# Mutating an antibody Fv against the PLAT domain of Clostridium perfringens phospholipase C

Target PLAT domain: KELVAYISTSGEKDAGTDDYMYFGIKTKDGKTQEWEMDNPGNDFMTGSKDTYTFKLKDENLKIDDIQNMWIRKRKYTAFPDAYKPENIKIIANGKVVVDKDINEWISGNSTYNIK

Starting Fv: VH: EVQLVESGGGLVQPGGSLRLSCAASGFTFIDHQMNWVRQAPGKGLEWVGEIRRLTHGSTTHYAESVKGRFTISRDDSKNSLYLQMNSLKTEDTAVYYCARQVQDEVDGYINSVTMDPWGQGTTVTVSS VL: DIVMTQTPLSLSVTPGQPASISCKSSQSLVGDSGNIYLNWVLQKPGQSPQRLIYENSNRASGVPDRFSGSGSGTDFTLKISRVEAEDVGVYYCMQNWDDITFGQGTKLEIK

In silico complex, binder last:
């Protein structure tokens, strides 16, 4: 099974980031899974819209068992490089399960909880 | 077996230039960020800089001590990493190592962005 | 830059006895998800450095279980429960919070 994320980055000045970005889930049984959000080309540019597909490690995992979702930013360099996502949409089995306006600055090595 | 082999070290006068090479084998080089780390005689380890993998645009970042003088590049078709060192100073005297950046998974998180393996090193001596 | 301070800088240990190395960082290396950006590297005599411990407590492949890492926040410890002759070398703590900096190194010798 797969999850699909649509992430838009704010058009505000310097909203994008060169830092590593991960998407993560935690299931009811306490297990955690993360994926790097990295497509060919530049990701998370100011004003961009990016799409990512995540293959679940456990093919028997039910979507209803997903308790938490987040995006996690990891600094690439010591330079300040805050990120301002605009919206995130998570699709499971063709259905929107999260549609969240964010519009908050994410700085440093930090996690933004989506669900 | 994963291997990294540095070459190109030597003796150079202050203000001179050298180009180091790192030949990689045993892994998919294009999928990995790479680092240069140096060790002055009798001293500890000092990170020199890094180059991201192609999907991150092969961008580079450097320690302040070498910024503007050193340039890291890669040739993914030849599985090779390079360090161009210009305007060399006596304090650049060191053994230079290349190292593969690896990600590991800990309890489901992708967290361990560390270096493994390291090459054998190549010696650069900057002396009048 | 994050400053990494190791103590002691030199350690002489009788074979079979434990050893302990302290590393302090100038800021917390613990992320809000609990990730720990602290690692240990070993450089044996005449050899290049090798990965020893990553993310504070995880042993790299081939590292014996007599090596363990612990700590949190700014204070970290590497322990060797029973030092063997092959453990001689210089041990570095390393942070990878944003860029990379190393501690000064701790030289382990057998007496």
């Amino acid at each position: 099974k797969e999850l699909v994320a649509y992430i838009s980055t704010s058009g505000e000045k310097d909203a994008g980031t060169d830092d590593y970005m991960y998407f993560g889930i935690k299931t009811k049984d306490g297990k955690t899974q993360e994926w790097e959000m990295d497509n060919p080309g530049n990701d998370f540019m100011t004003g961009s819209k990016d799409t990512y597909t995540f293959k679940l490690k456990d093919e028997n995992l039910k979507i209803d068992d997903i308790q938490n979702m987040w995006i996690r930013k990891r600094k690439y360099t010591a330079f300040p490089d805050a990120y301002k996502p605009e919206n995130i949409k998570i699709i499971a089995n063709g259905k929107v399960v999260v549609d969240k306006d964010i519009n908050e600055w994410i700085s440093g090595n930090s996690t933004y909880n989506i669900k | 077996e994963v291997q990294l082999v540095e070459s190109g070290g030597g003796l150079v006068q202050p203000g001179g230039s050298l180009r180091l090479s790192c030949a990689a084998s045993g892994f998919t080089f294009i999928d990995h960020q790479m680092n240069w780390v140096r060790q002055a005689p009798g001293k500890g380890l000092e990170w020199v800089g890094e180059i991201r993998r192609l999907t991150h645009g092969s961008t580079t970042h450097y320690a302040e001590s070498v910024k503007g003088r050193f340039t890291i590049s890669r040739d993914d078709s030849k599985n090779s990493l390079y360090l161009q060192m210009n305007s060399l100073k006596t304090e650049d005297t060191a053994v230079y190592y290349c190292a593969r950046q690896v990600q590991d998974e800990v309890d489901g998180y992708i967290n361990s962005v560390t270096m493994d393996p390291w090459g054998q090193g190549t010696t650069v001596t900057v002396s009048s | 830059d994050i400053v990494m301070t190791q103590t002691p800088l030199s350690l002489s240990v009788t074979p079979g006895q434990p050893a302990s190395i302290s590393c302090k960082s100038s800021q917390s290396l613990v992320g809000d998800s609990g990730n720990i950006y602290l690692n240990w590297v070993l450089q044996k005599p005449g050899q290049s450095p090798q990965r020893l411990i990553y993310e504070n407590s995880n042993r790299a492949s081939g590292v014996p279980d007599r090596f363990s890492g612990s700590g949190s926040g700014t204070d970290f410890t590497l322990k060797i429960s029973r030092v063997e002759a092959e453990d001689v070398g210089v041990y570095y703590c390393m942070q990878n919070w944003d860029d990379i900096t190393f501690g000064q190194g701790t030289k382990l010798e057998i007496k």

The site spans several strands and neighbouring loops. CDR-H3 lies against target Y22, T32, E34, W35 and W70, CDR-H2 faces Y20 and the acidic pair E36 and D38, and the light chain covers R74 to A78 and N109 to T111.

Numbering is sequential along each chain. Binder residues are labelled heavy-chain or light-chain, and unlabelled residues are the target's. All structures and binding effects here are computed predictions, not measurements. Each variant is built on and compared with the incumbent, the best design so far.

## Variant 1

Heavy-chain E50K comes with light-chain W97T and D98Q. The glutamate grazes Y76, the tryptophan rests on N109 with backbone hydrogen bonds to R74 and N109, and the aspartate lies against K75, T77 and A78.

For this variant, predicted binding deteriorates. The lysine hydrogen-bonds to Y76's backbone and the glutamine keeps the aspartate's contacts, but the threonine retains only the N109 backbone bond. Losing the large ring may matter, though no mutation is isolated.

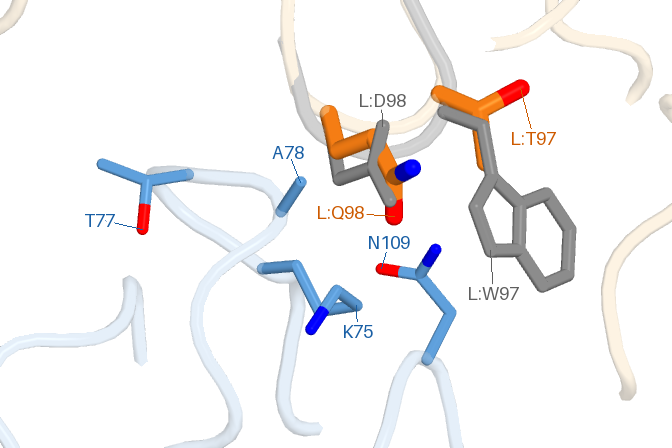
Light-chain D98Q and W97T near K75, T77, A78 and N109, with old side chains gray, new ones orange and target residues blue. Each close-up shows one of several predicted models, with close polar atoms joined by dashes; the text goes by what most predictions agree on, which may be fewer bonds.

## Variant 2

Heavy-chain I110R replaces a CDR-H3 isoleucine that nestles against Y22, E34 and W35, with backbone bonds to E34 and R72.

The prediction flags an affinity loss. Arginine stays against Y22 and E34 but loses W35 and the R72 bond. A branched hydrophobe probably fits this partly aromatic patch better than a long, charged chain.

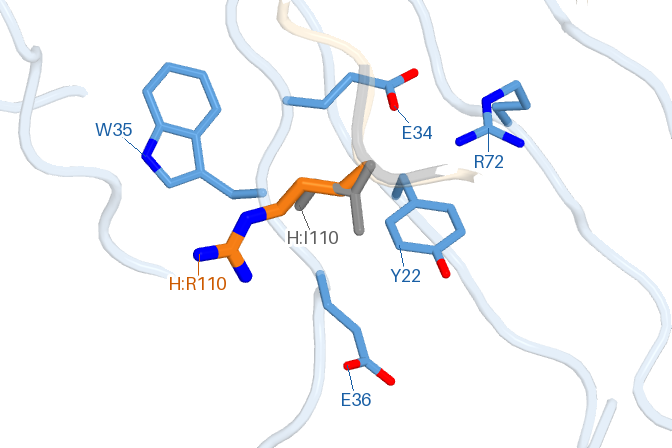
Heavy-chain I110R with Y22, E34, W35, E36 and R72.

## Variant 3

Heavy-chain Q103N shortens a CDR-H3 residue that hydrogen-bonds to Y22.

Against the target, this variant is predicted to outperform the incumbent, and it takes over. The asparagine makes no stable target contact, while heavy-chain R52 gains contact with Y20. These contacts do not clearly explain the gain.

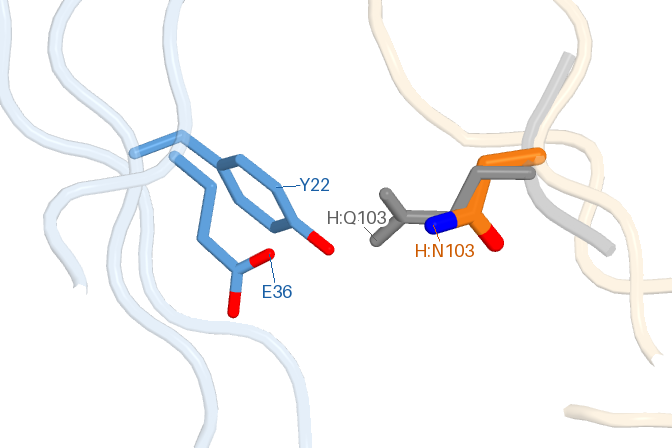
Heavy-chain Q103N with Y22 and E36.

## Variant 4

Light-chain N35R changes a CDR-L1 residue that only brushes R72.

Applied to the incumbent, it favors modelled binding and is carried forward. Arginine also just brushes R72, and light-chain S33 loses its T111 hydrogen bond, so the contacts offer no evident reason.

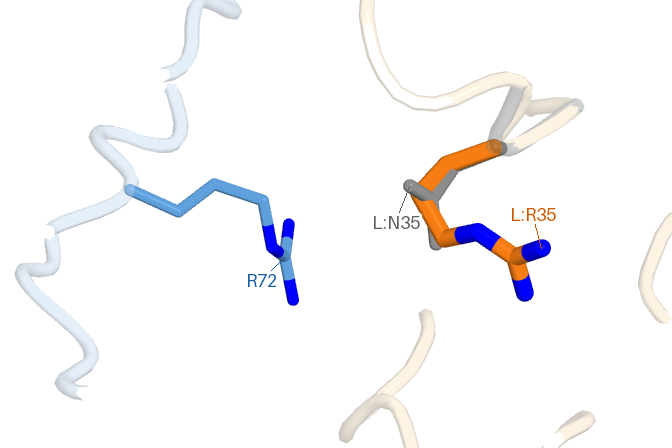
Light-chain N35R with R72.

## Variant 5

Heavy-chain T55K and I110M join light-chain W97Y. The CDR-H2 threonine hydrogen-bonds to D38, the isoleucine sits against Y22, E34 and W35, and the CDR-L3 tryptophan against K75 and N109.

The combination is predicted to be a large setback. Lysine forms a salt bridge with D38, but methionine loses W35 and tyrosine loses K75. Heavy-chain R52 and H56 also leave Y20. The lost packing may outweigh the new charge pair.

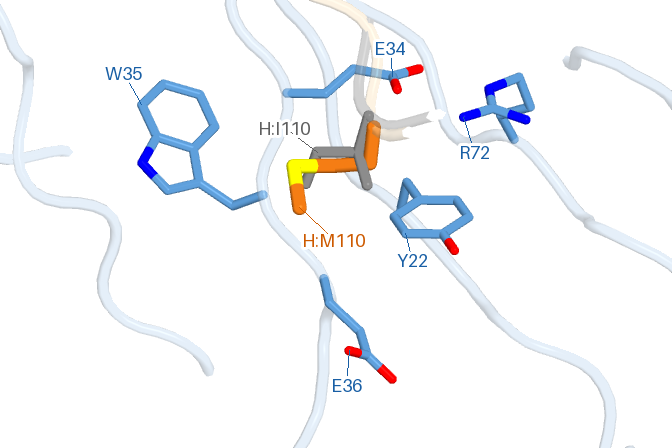
Heavy-chain I110M with Y22, E34, W35, E36 and R72.

## Variant 6

Light-chain D98G removes the CDR-L3 side chain lying against K75, T77 and A78.

Computed affinity roughly matches that of the incumbent, which stays. Glycine only skims R74 to A78, while contacts appear elsewhere, including heavy-chain H61 with target F79. Either the aspartate contributes little or those shifts compensate.

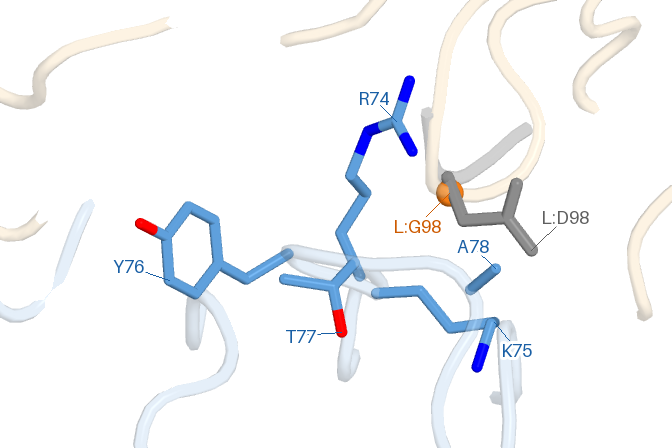
Light-chain D98G with R74, K75, Y76, T77 and A78.

## Variant 7

Heavy-chain N103Q and Y109L accompany light-chain Y37F. The asparagine has no stable contact, the CDR-H3 tyrosine covers T32, E34 and W70, and the CDR-L1 tyrosine touches R74 and N109.

For this variant, predicted binding deteriorates sharply. Glutamine bonds to Y22 and E36 and phenylalanine keeps its neighbours, but leucine loses W70. Heavy-chain H56 also loses its bonds to E36 and D38. Undoing variant 3 and removing the ring beside W70 plausibly both contribute.

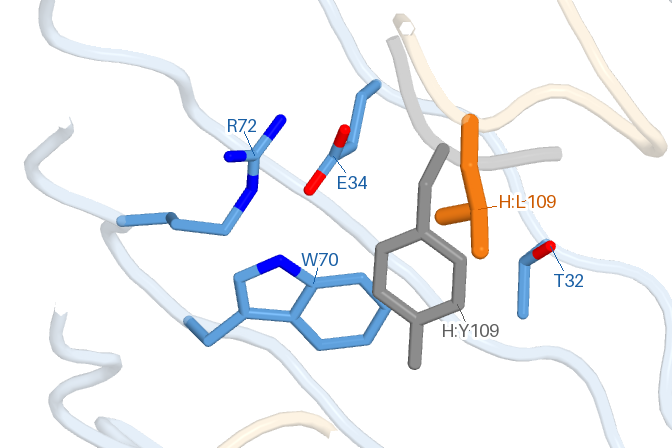
Heavy-chain Y109L with T32, E34, W70 and R72.

## Variant 8

Heavy-chain D107T comes with light-chain S33K and D98N. The CDR-H3 aspartate grazes T32, the CDR-L1 serine grazes R72 and T111, and the CDR-L3 aspartate meets K75, T77 and A78.

The prediction flags a large affinity loss. No reliable bound arrangement emerges, so contacts cannot explain it. All three mutations make the binder more positive, which might be unwelcome near R72, R74 and K75.

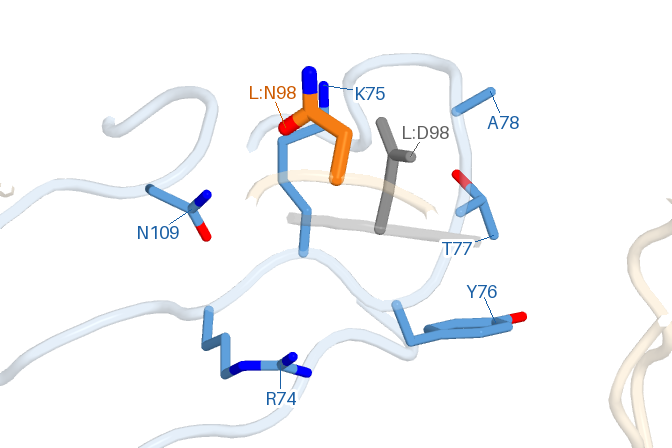
Light-chain D98N with R74 to A78 and N109.

## Variant 9

Heavy-chain T55S and H56Y join light-chain D32N. In CDR-H2, the threonine bonds to D38, and the histidine touches Y20 and bonds to E36 and D38. The CDR-L1 aspartate lies on S110 and T111, hydrogen-bonding to the latter.

This variant is predicted to perform better than the incumbent, and all three mutations are kept. Serine preserves the D38 bond, and tyrosine spreads over Y20, E36 and D38 while bonding to E36. Asparagine keeps S110 and the T111 backbone bond. Elsewhere, light-chain R35 gains a salt bridge to E34, and heavy-chain S112 bonds to Y22. The broader ring may help, but the gain belongs to the whole set.

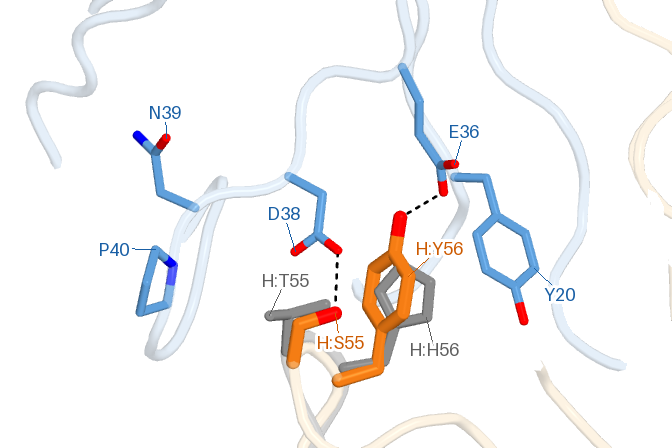
Heavy-chain H56Y and T55S with Y20, E36, D38, N39 and P40.

## Variant 10

Heavy-chain Y56R, E105I and Y109L come together. The first tyrosine covers Y20, E36 and D38, the CDR-H3 glutamate pairs with K57, and the second tyrosine covers T32, E34 and W70.

The set is expected to be a major setback. Arginine forms salt bridges with E36 and D38, but isoleucine cannot replace the K57 charge pair and leucine again loses W70. Either loss could contribute, as could the arginine itself.

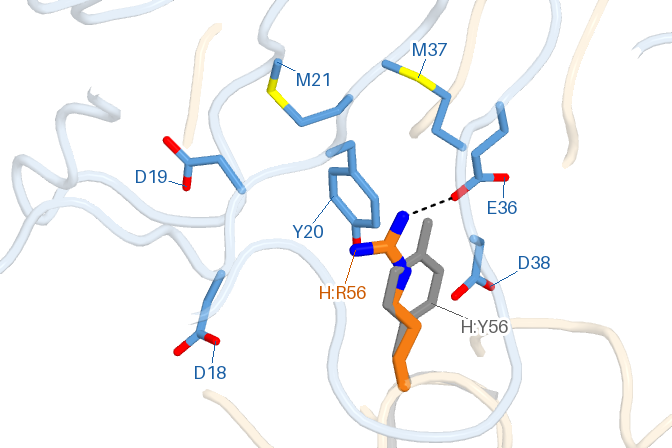
Heavy-chain Y56R with D18, Y20, E36 and D38.

## Variant 11

Heavy-chain G108K adds a side chain where CDR-H3 hydrogen-bonds to E34, backbone to backbone.

Computed affinity falls far below the incumbent's, and the complex cannot be modelled with confidence. Glycine probably permits a close approach or backbone shape that lysine cannot.

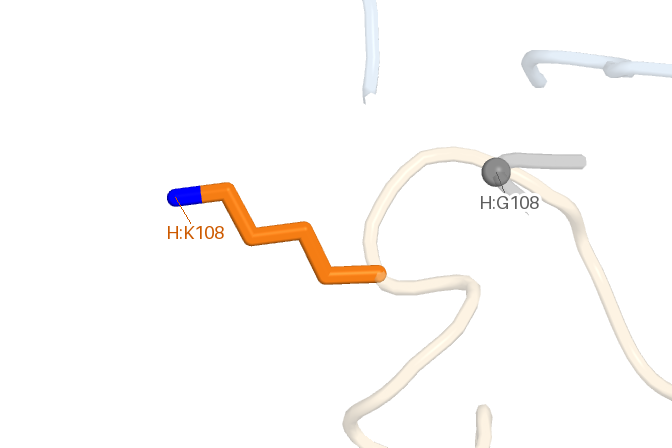
Heavy-chain G108K, with the old binder overlaid on the new pose and no target residue near enough to draw.

## Variant 12

Heavy-chain Y56R, now alone, replaces the ring over Y20, E36 and D38.

For this variant, modelled binding deteriorates. Arginine forms salt bridges with both acids but no longer packs against E36, and light-chain R35 loses its E34 bridge. Ring packing seems more valuable here than matching charge. The drop is smaller than in variant 10, suggesting that the CDR-H3 mutations there add their own cost.

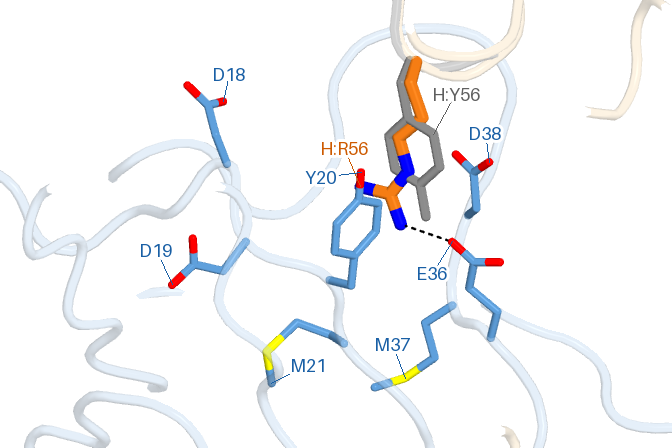
Heavy-chain Y56R with D18 to M21 and E36 to D38.

## Variant 13

Heavy-chain V113I enlarges a CDR-H3 valine resting on R74.

It is predicted to be a wash, so the incumbent stays. Isoleucine keeps R74 and reaches Y20, while other contacts come and go. There appears to be room for the extra carbon, but no net reward.

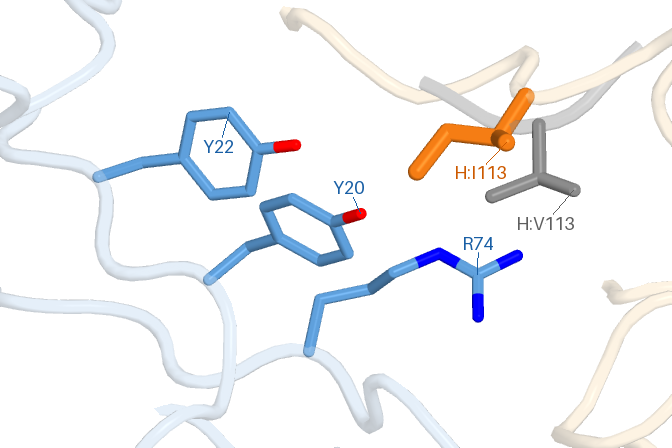
Heavy-chain V113I with Y20, Y22 and R74.

## Variant 14

Heavy-chain R52V comes with light-chain D98M and D99N. The CDR-H2 arginine bonds to D18's backbone and lies against Y20 and Y76. In CDR-L3, the first aspartate touches K75 and A78, and the second skims Y76 to A78.

The prediction flags a large affinity loss, with no dependable pose to inspect. Valine presumably cannot span the arginine's partners, but removing two acids near a basic stretch could also matter.

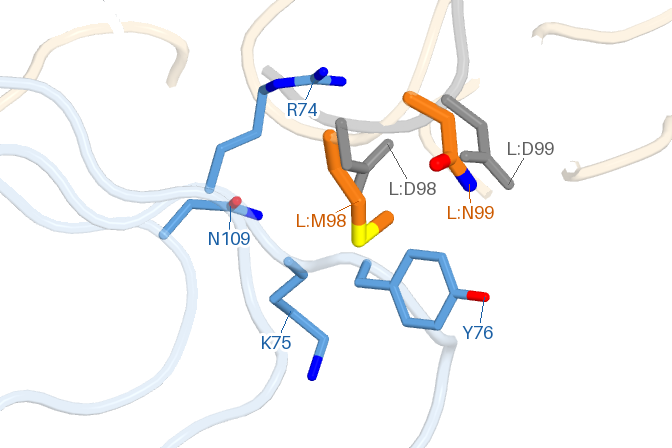
Light-chain D98M and D99N with R74, K75, Y76 and N109, the old binder overlaid on the new pose.

## The resulting design

The best design is variant 9, carrying heavy-chain T55S, H56Y and Q103N plus light-chain D32N and N35R. Its predicted binding is far better than the start's, and its interface is modelled with confidence.

Final Fv: VH: EVQLVESGGGLVQPGGSLRLSCAASGFTFIDHQMNWVRQAPGKGLEWVGEIRRLSYGSTTHYAESVKGRFTISRDDSKNSLYLQMNSLKTEDTAVYYCARQVNDEVDGYINSVTMDPWGQGTTVTVSS VL: DIVMTQTPLSLSVTPGQPASISCKSSQSLVGNSGRIYLNWVLQKPGQSPQRLIYENSNRASGVPDRFSGSGSGTDFTLKISRVEAEDVGVYYCMQNWDDITFGQGTKLEIK

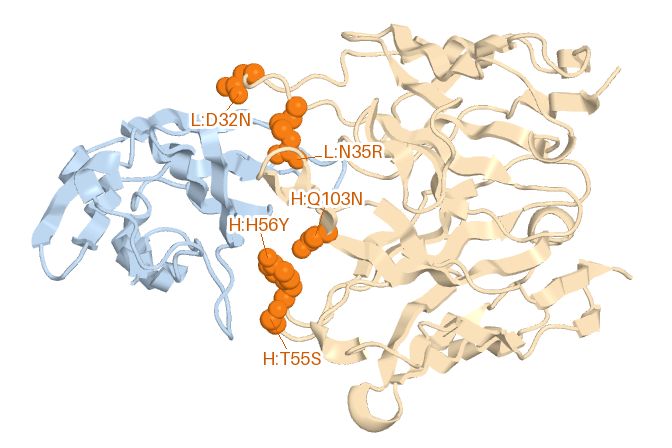
The final complex, with the target pale blue, the binder pale orange and side chains that differ from the start as orange spheres.

In CDR-H3, the predictions favor glycine at heavy-chain 108 against E34's backbone and a branched hydrophobe, heavy-chain I110, against Y22 and W35. The aromatic heavy-chain Y109 on W70 and the acidic heavy-chain E105 beside K57 look worth keeping, though they change only in combinations. Heavy-chain 103 prefers asparagine to glutamine, and heavy-chain 113 accepts valine or isoleucine.

Around Y20, E36 and D38, the favored arrangement is tyrosine at heavy-chain 56 and a small hydroxyl residue at heavy-chain 55, with heavy-chain R52 and R53 retained. Arginine is preferred to asparagine at light-chain 35. Light-chain 98 tolerates glycine, while both combinations that replace light-chain W97 fare worse.

The predictions argue against crowding the glycine, trading well-packed side chains for charged ones, and assuming that an extra salt bridge or hydrogen bond means tighter binding.